User: The target is the phage gp6-like head-tail connector protein from Gilliamella.

Target sequence: MALPTIEELKTHINLDHDEDNALLATYANAAKTTIESHLNRKLYNDSVPDSDSNGIVVNDAIKVAILMLAGHWYDNREAVTINGNASVLPLAYQMLINPYRIIPI

Starting minibinder: SDEEFIKALEQLAKEIQEAIDNGEFSEEEIEELRKELKELIKLVYELDPELFEEAAEVLIELAKILGLDFPPDNAEDLIEYVKEKYEEDN

Predicted structure:
């Protein structure tokens, strides 16, 4: 399984235009970074490089988590960024990917 | 692998049930989890319909834990529900 493409994200959120592609890329990258921080591991599409043995190849759960998080930010883009109190942040994505987490000692 | 994903969903169900039992979620957080579950169901179906069929029973378990008004008790009915709900399954 691989990191979601912009087209997969657009399908997920039912977006039929290209005007927000740069914003979607920003959210997808932010979601990737957020998940990497939570897991304490870098995400890779194909294989983990020898220099980063703690990395993980993106699996189905991680891909779903990225799509959920980025889609949430896009759907709430005015509230999440400006208000900080507008909606409850997505809860399930952390729980879904927790089994893959490396806990720092 | 498909088996690892199913185990992840089972762990999610366990963690949500435990948190509910311990009173750790507000009503607003439960409603957010319901919305997230509907999104999760849609995503799994869109990404891999075969995986969705394997995951359907755990997805039903999650729906019951969260108190979703979910008429189907089986995978076939859940699949049909999702197809009807989202209009396009192709």
């Amino acid at each position: 399984m691989a990191l979601p493409t912009i087209e997969e994200l657009k399908t997920h959120i039912n977006l039929d235009h290209d005007e927000d592609n740069a914003l979607l890329a920003t959210y997808a990258n932010a979601a990737k970074t957020t998940i990497e921080s939570h897991l304490n591991r870098k995400l890779y599409n194909d294989s983990v490089p020898d220099s980063d043995s703690n990395g993980i190849v993106v699996n189905d759960a991680i891909k779903v988590a990225i799509l959920m998080l980025a889609g949430h930010w896009y759907d709430n883009r005015e509230a999440v960024t400006i208000n900080g109190n507008a909606s409850v942040l997505p809860l399930a994505y952390q729980m879904l990917i927790n089994p893959y987490r490396i806990i720092p000692i | 692998s498909d088996e690892e994903f199913i185990k992840a969903l089972e762990q999610l169900a366990k963690e949500i049930q435990e948190a509910i039992d311990n009173g750790e979620f507000s009503e607003e957080e439960i409603e957010e989890l319901r919305k997230e579950l509907k999104e999760l169901i849609k995503l799994v179906y869109e990404l891999d319909p075969e995986l969705f069929e394997e995951a359907a029973e755990v997805l039903i378990e999650l729906a019951k834990i969260l108190g979703l008004d979910f008429p189907p008790d089986n995978a076939e009915d859940l699949i049909e529900y999702v197809k009807e709900k989202y209009e396009e399954d192709n």

Expert: All structures and binding outcomes here are computed from models of the complex, not measured.

User: What happens to binding when the binder carries lysine 42 to isoleucine and leucine 51 to arginine?

Expert: It probably stays level. Arg51 adds a salt bridge to the target's Asp60, while Ile42 gives up lysine's hydrogen bond to the backbone of target His12. Gain and loss may cancel. The starting design remains the parent.

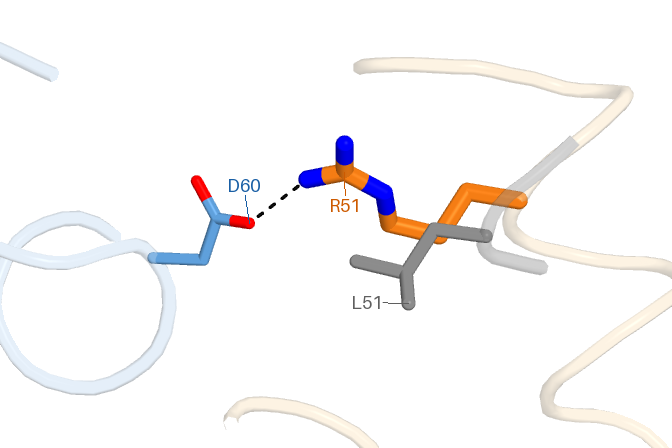
Leucine 51 to arginine beside target Asp60, with the old side chain gray, the new one orange and target residues blue. In every panel, a dashed line is a polar contact in that particular model; the description keeps to bonds found in a majority of the models.

User: Do leucine 43 to isoleucine and glutamate 46 to asparagine make a better binder?

Expert: Yes, in the prediction. Ile43 keeps leucine's contacts with the target's His12, Leu67 and Met68 and adds Val64, so its branched shape may suit this largely nonpolar patch. Asn46 rests against target Thr11, where glutamate only grazed His12. Either swap could be responsible, and both enter the new parent.

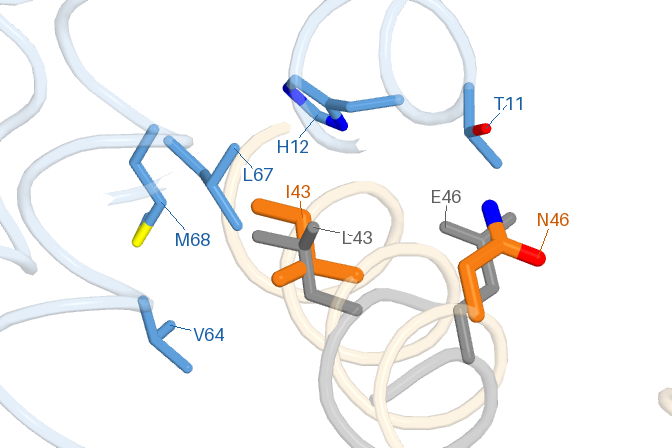
Leucine 43 to isoleucine and glutamate 46 to asparagine, with target Thr11, His12, Val64, Leu67 and Met68.

User: What's the effect of glutamate 15 to glutamine and phenylalanine 25 to tyrosine?

Expert: Neutral, as modeled. Gln15 lies against the target's Met95 as glutamate did, and the ring at binder position 25 only brushes that residue, with or without a hydroxyl. The parent stays.

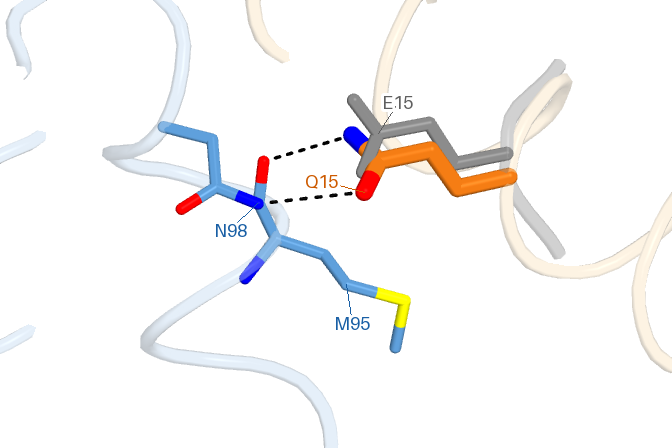
Glutamate 15 to glutamine, near target Met95 and Asn98.

User: How does binding respond to alanine 8 to valine, leucine 33 to methionine and leucine 40 to isoleucine?

Expert: It probably improves. Val8 meets the target's Leu96 and Tyr100, which alanine hardly reached. Ile40 settles against target Met68, where leucine only skimmed Val64. Met33 keeps target Leu91 but loses Ala92. Fuller nonpolar packing is a plausible cause, though no single swap can be credited. This becomes the parent.

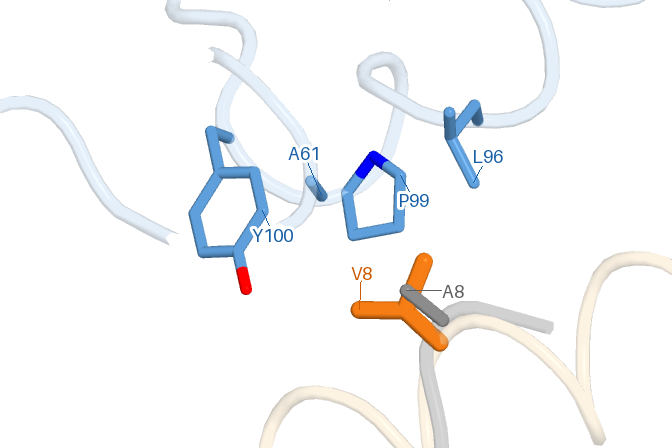
Alanine 8 to valine, among target Ala61, Leu96, Pro99 and Tyr100.

User: Is the binder better with glutamate 4 to glutamine, glutamate 39 to methionine and leucine 47 to asparagine?

Expert: No, it's predicted to be far worse. Gln4 loses a hydrogen bond to the target's Tyr100. Met39 still touches target His12 and Met68 but no longer hydrogen-bonds to the histidine. Small, polar Asn47 largely lets go of target Glu8, Lys63 and Leu67, which leucine covered. Any of these losses could matter, and the parent stands.

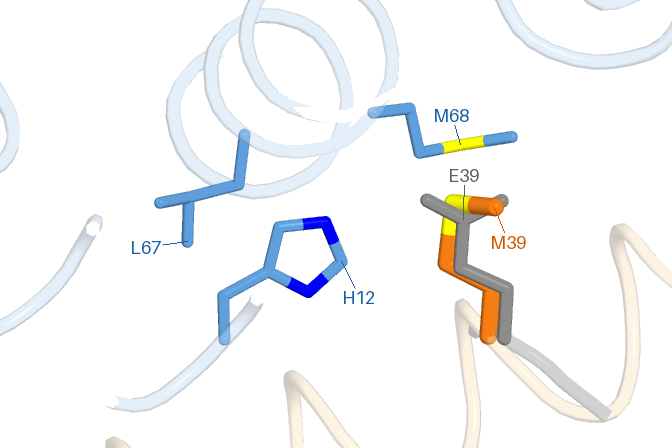
Glutamate 39 to methionine, with target His12, Leu67 and Met68.

User: What's the effect of glutamate 4 to tyrosine, leucine 12 to methionine and leucine 47 to tryptophan?

Expert: Strongly negative, by prediction. Tyr4 also loses the hydrogen bond to target Tyr100. Trp47 contacts the target's Asp60 and Lys63, abandoning Glu8 and Leu67, which suggests the ring doesn't fit leucine's place. Met12 adds target Leu96 to its Met95 contact, but its own effect can't be separated here. None is kept.

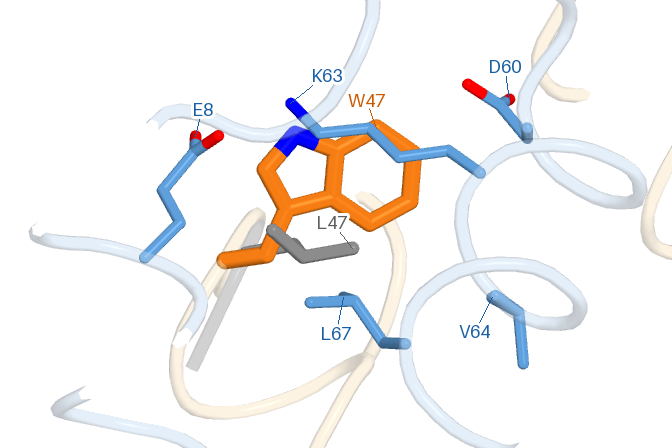
Leucine 47 to tryptophan, with target Glu8, Asp60, Lys63, Val64 and Leu67.

User: What happens with phenylalanine 5 to tyrosine and glutamate 39 to asparagine?

Expert: Binding probably deteriorates sharply, and the modeled placement is too uncertain to read contacts from. In the parent, which stays, Phe5 lies against the target's Asp60, Ala61 and Val64, where an added hydroxyl might be crowded or buried without a partner. Asn39 might also fall short of target His12.

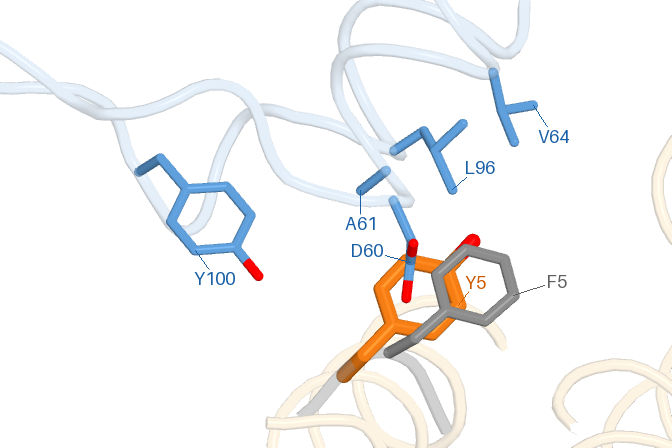
Phenylalanine 5 to tyrosine, laid onto the parent's pose beside target Asp60, Ala61, Val64, Leu96 and Tyr100.

User: Do isoleucine 43 to asparagine, asparagine 46 to aspartate and leucine 47 to threonine make a better binder?

Expert: No, a far worse one in the models, with no reliable binding position. The parent's Ile43 and Leu47 together cover the target's Leu67, and Ile43 also reaches Val64 and Met68. Polar replacements plausibly weaken that hydrophobic patch, while Asp46 brings a charge to the position beside target Thr11. The parent is retained.

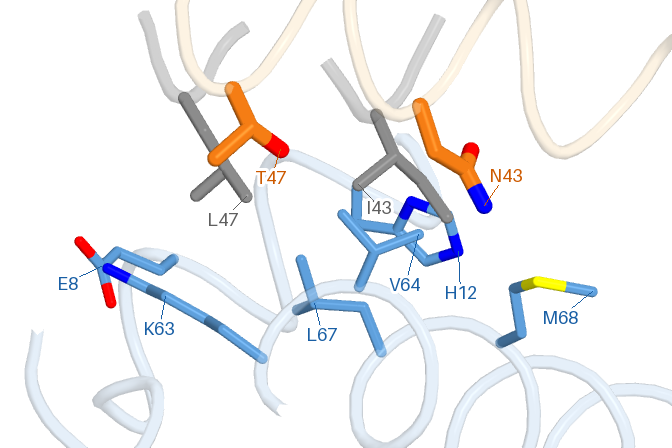
Isoleucine 43 to asparagine and leucine 47 to threonine, with target Glu8, His12, Lys63, Val64, Leu67 and Met68.

User: In brief, what's the effect of glutamate 36 to tyrosine, glutamate 39 to histidine and isoleucine 40 back to leucine?

Expert: Very negative, as computed, and the complex is too uncertain to describe. The parent's Glu36 hydrogen-bonds to the backbone of target Leu91 and Ala92, an arrangement a bulky tyrosine is unlikely to reproduce. All three original side chains also touch target Met68, so the blame may be shared. The parent is unchanged.

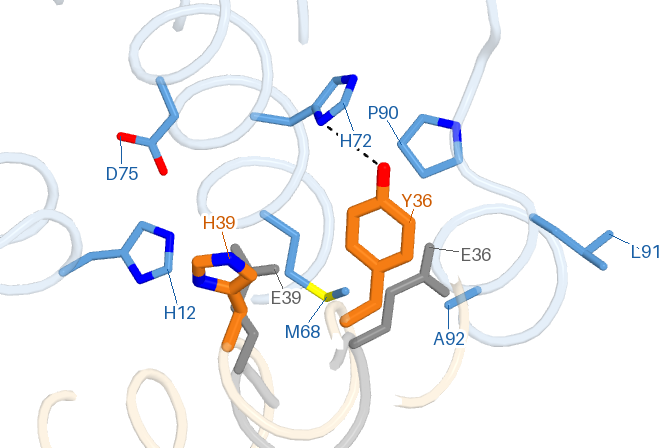
Glutamate 36 to tyrosine and glutamate 39 to histidine, near target His12, Met68, Pro90, Leu91 and Ala92.

User: What happens to binding with methionine 33 back to leucine and glycine 67 to lysine?

Expert: It probably improves. Leu33 touches the target's Leu91 just as methionine did, and binder position 67, in a loop, makes no lasting target contact either way. The binder's Leu12 gains target Leu96, but the contacts don't clearly explain the improvement. This is the new parent.

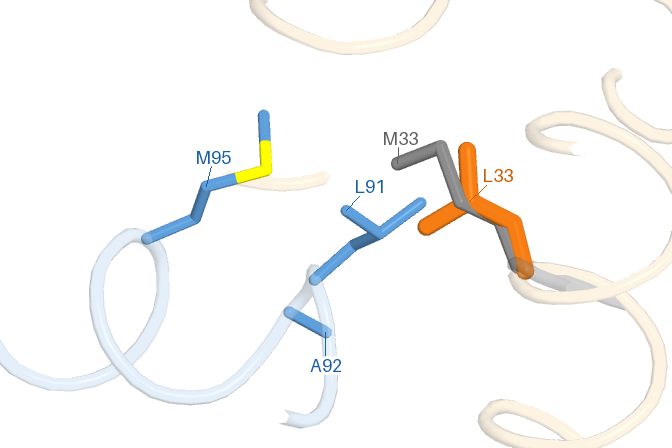
Methionine 33 to leucine, with target Leu91, Ala92 and Met95.

User: Do valine 8 to tyrosine and glutamate 36 to isoleucine improve the binder?

Expert: No, the prediction is far worse, with no dependable pose. Tyrosine may be too large for valine's spot against the target's Leu96 and Tyr100. Isoleucine's side chain cannot make glutamate's hydrogen bonds to the backbone of target Leu91 and Ala92. Neither swap carries forward.

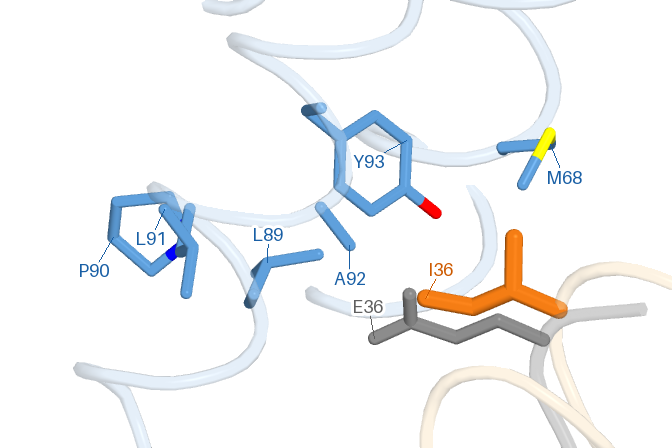
Glutamate 36 to isoleucine, beside target Met68, Pro90, Leu91 and Ala92.

User: What's the effect of glutamate 29 to aspartate, glutamate 39 to isoleucine and leucine 51 to tyrosine?

Expert: Negative, in the models. The shorter Asp29 scarcely reaches the target's Leu91. Ile39 loses the hydrogen bond to target His12 and most contact with it and Met68, and Tyr51 only grazes target Asp60, which leucine rested against. Several small losses may add up. The parent stays.

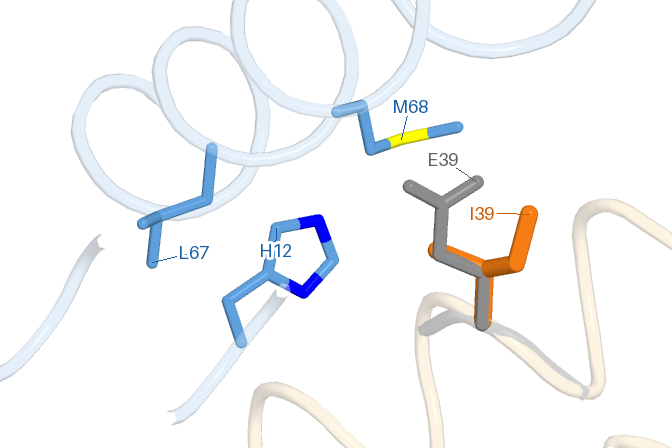
Glutamate 39 to isoleucine, with target His12, Leu67 and Met68.

User: What happens when the binder carries isoleucine 16 to phenylalanine and glutamate 36 to alanine?

Expert: Binding probably deteriorates. Phe16 keeps isoleucine's contact with the target's Met95. Ala36 loses both backbone hydrogen bonds and its hold on target Pro90 and Leu91, and the binder's Glu29 and Glu32 come away from Leu91 too. That suggests Glu36 anchors this loop, though it isn't changed alone. The parent holds.

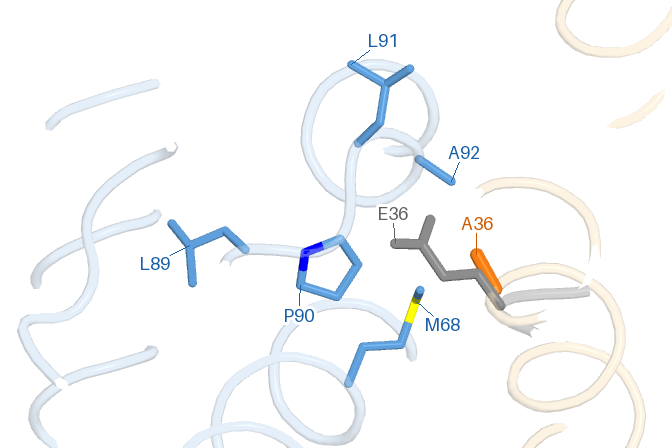
Glutamate 36 to alanine, beside target Met68, Pro90, Leu91 and Ala92.

User: Do isoleucine 43 to arginine and asparagine 46 to methionine make a better binder?

Expert: No, it's expected to be far worse. Arg43 gains a hydrogen bond to the backbone of target His12 but leaves Val64 and Leu67. Met46 trades target Thr11 for His12, and the binder's Glu39 loses its bond to that histidine. The new polar contact seems a poor exchange for hydrophobic packing. Both swaps are dropped.

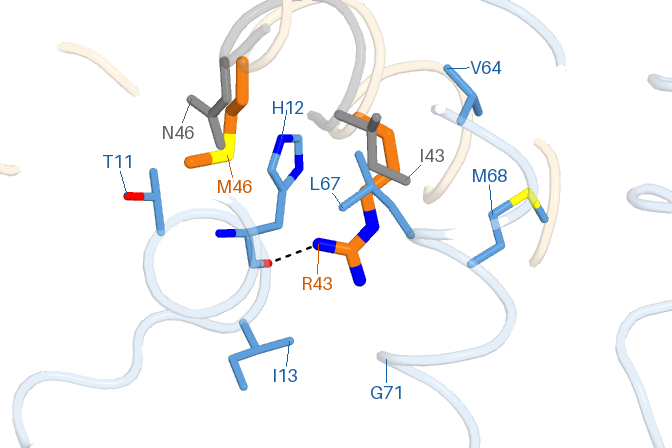
Isoleucine 43 to arginine and asparagine 46 to methionine, with target Thr11, His12, Val64, Leu67 and Met68.

User: What's the effect of glutamate 39 to threonine and glutamate 50 to lysine?

Expert: Neutral, by prediction. Thr39 loses the hydrogen bond to the target's His12 and makes only faint contact with it and Met68. Binder position 50 has no stable target contact before or after. Unless Lys50 compensates indirectly, that bond is dispensable, which cautions against blaming position 39 for the earlier declines. The parent stays.

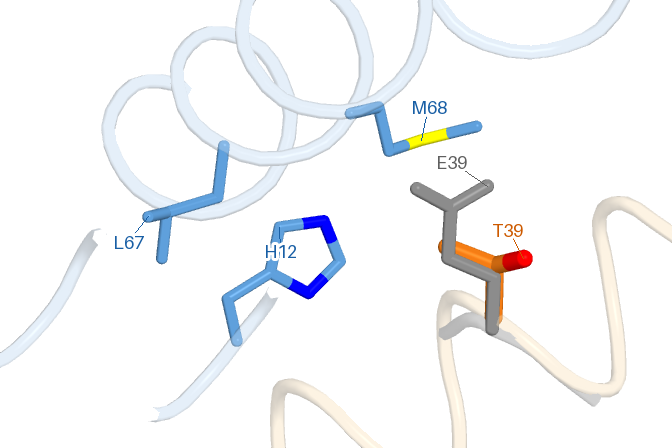
Glutamate 39 to threonine, with target His12, Leu67 and Met68.

User: What happens with leucine 9 to phenylalanine, leucine 12 to histidine and glutamate 29 to lysine?

Expert: Binding probably deteriorates a great deal. Phe9 gains a firmer contact with the target's Leu96, but the binder's Val8 loses it. The histidine at binder position 12 keeps target Met95 while trading Leu96 for Pro99, and Lys29 leaves target Leu91. A polar ring and added bulk may disturb this nonpolar surface. The parent is kept.

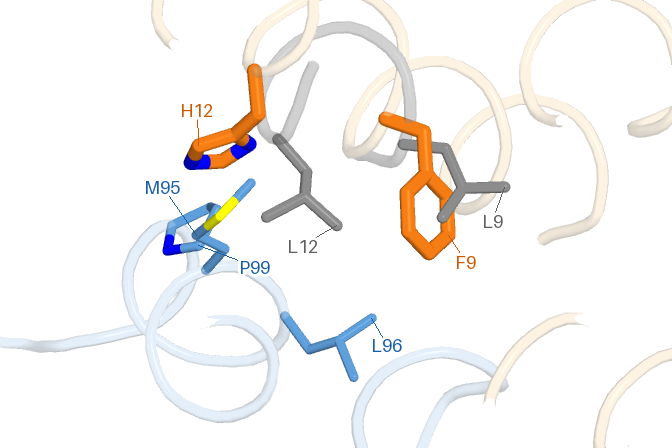
Leucine 12 to histidine and leucine 9 to phenylalanine, against target Met95, Leu96 and Pro99.

User: Do aspartate 2 to serine and leucine 12 to methionine make a better binder?

Expert: Yes, as predicted. Ser2 removes a negative charge near the target's Asp60, plausibly easing repulsion. Met12 keeps leucine's contacts with target Met95 and Leu96, and the binder's Ile40 gains target Val64. The swaps can't be told apart, but methionine's presence here suggests the earlier drop with Met12 came from its companions. This becomes the parent.

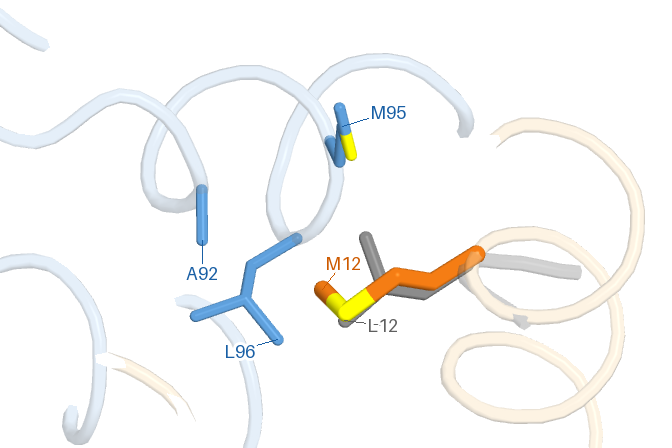
Leucine 12 to methionine, with target Ala92, Met95 and Leu96.

User: Which design is best overall?

Expert: That last one, which is predicted to bind far better than the start, with a confidently modeled interface.

Its sequence: SSEEFIKVLEQMAKEIQEAIDNGEFSEEEIEELRKELKEIIKIVYNLDPELFEEAAEVLIELAKILKLDFPPDNAEDLIEYVKEKYEEDN

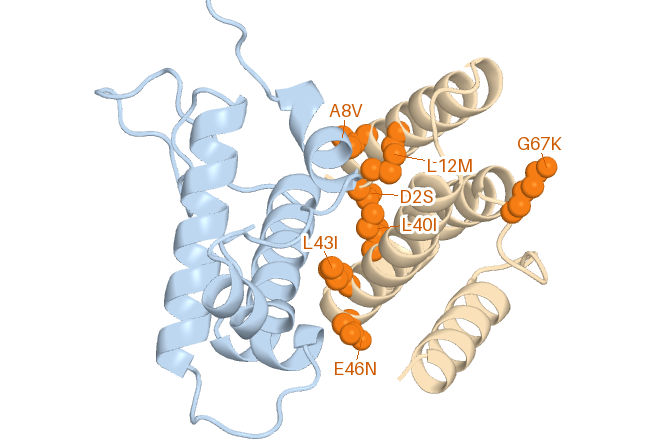
The final complex, with the target pale blue, the binder pale orange and side chains that differ from the start as orange spheres.

User: What does this target want from a binder?

Expert: The predictions favor close-fitting nonpolar side chains from two helices, though most swaps come in groups, so individual roles are inferred. On the binder's first helix, Phe5 covers target Ala61 and Val64, Val8 meets Leu96, Pro99 and Tyr100, and Met12 and Ile16 share Met95. On the second, Ile40, Ile43 and Leu47 span target Val64, Leu67 and Met68, while Leu33 meets Leu91.

Among the binder's polar residues, the models favor Glu36 for bonding to the backbone of target Leu91 and Ala92, and every design replacing it fares worse. They also favor Glu29 beside target Leu91, Asn46 beside Thr11 and an uncharged position 2 near Asp60. Glu39 bonds to target His12, but threonine seems tolerated there.

The predictions argue against polar or charged residues at binder positions 43 and 47, histidine at 12, tyrosine at 5 or 8 and tryptophan at 47, and against giving up hydrophobic packing for an extra hydrogen bond.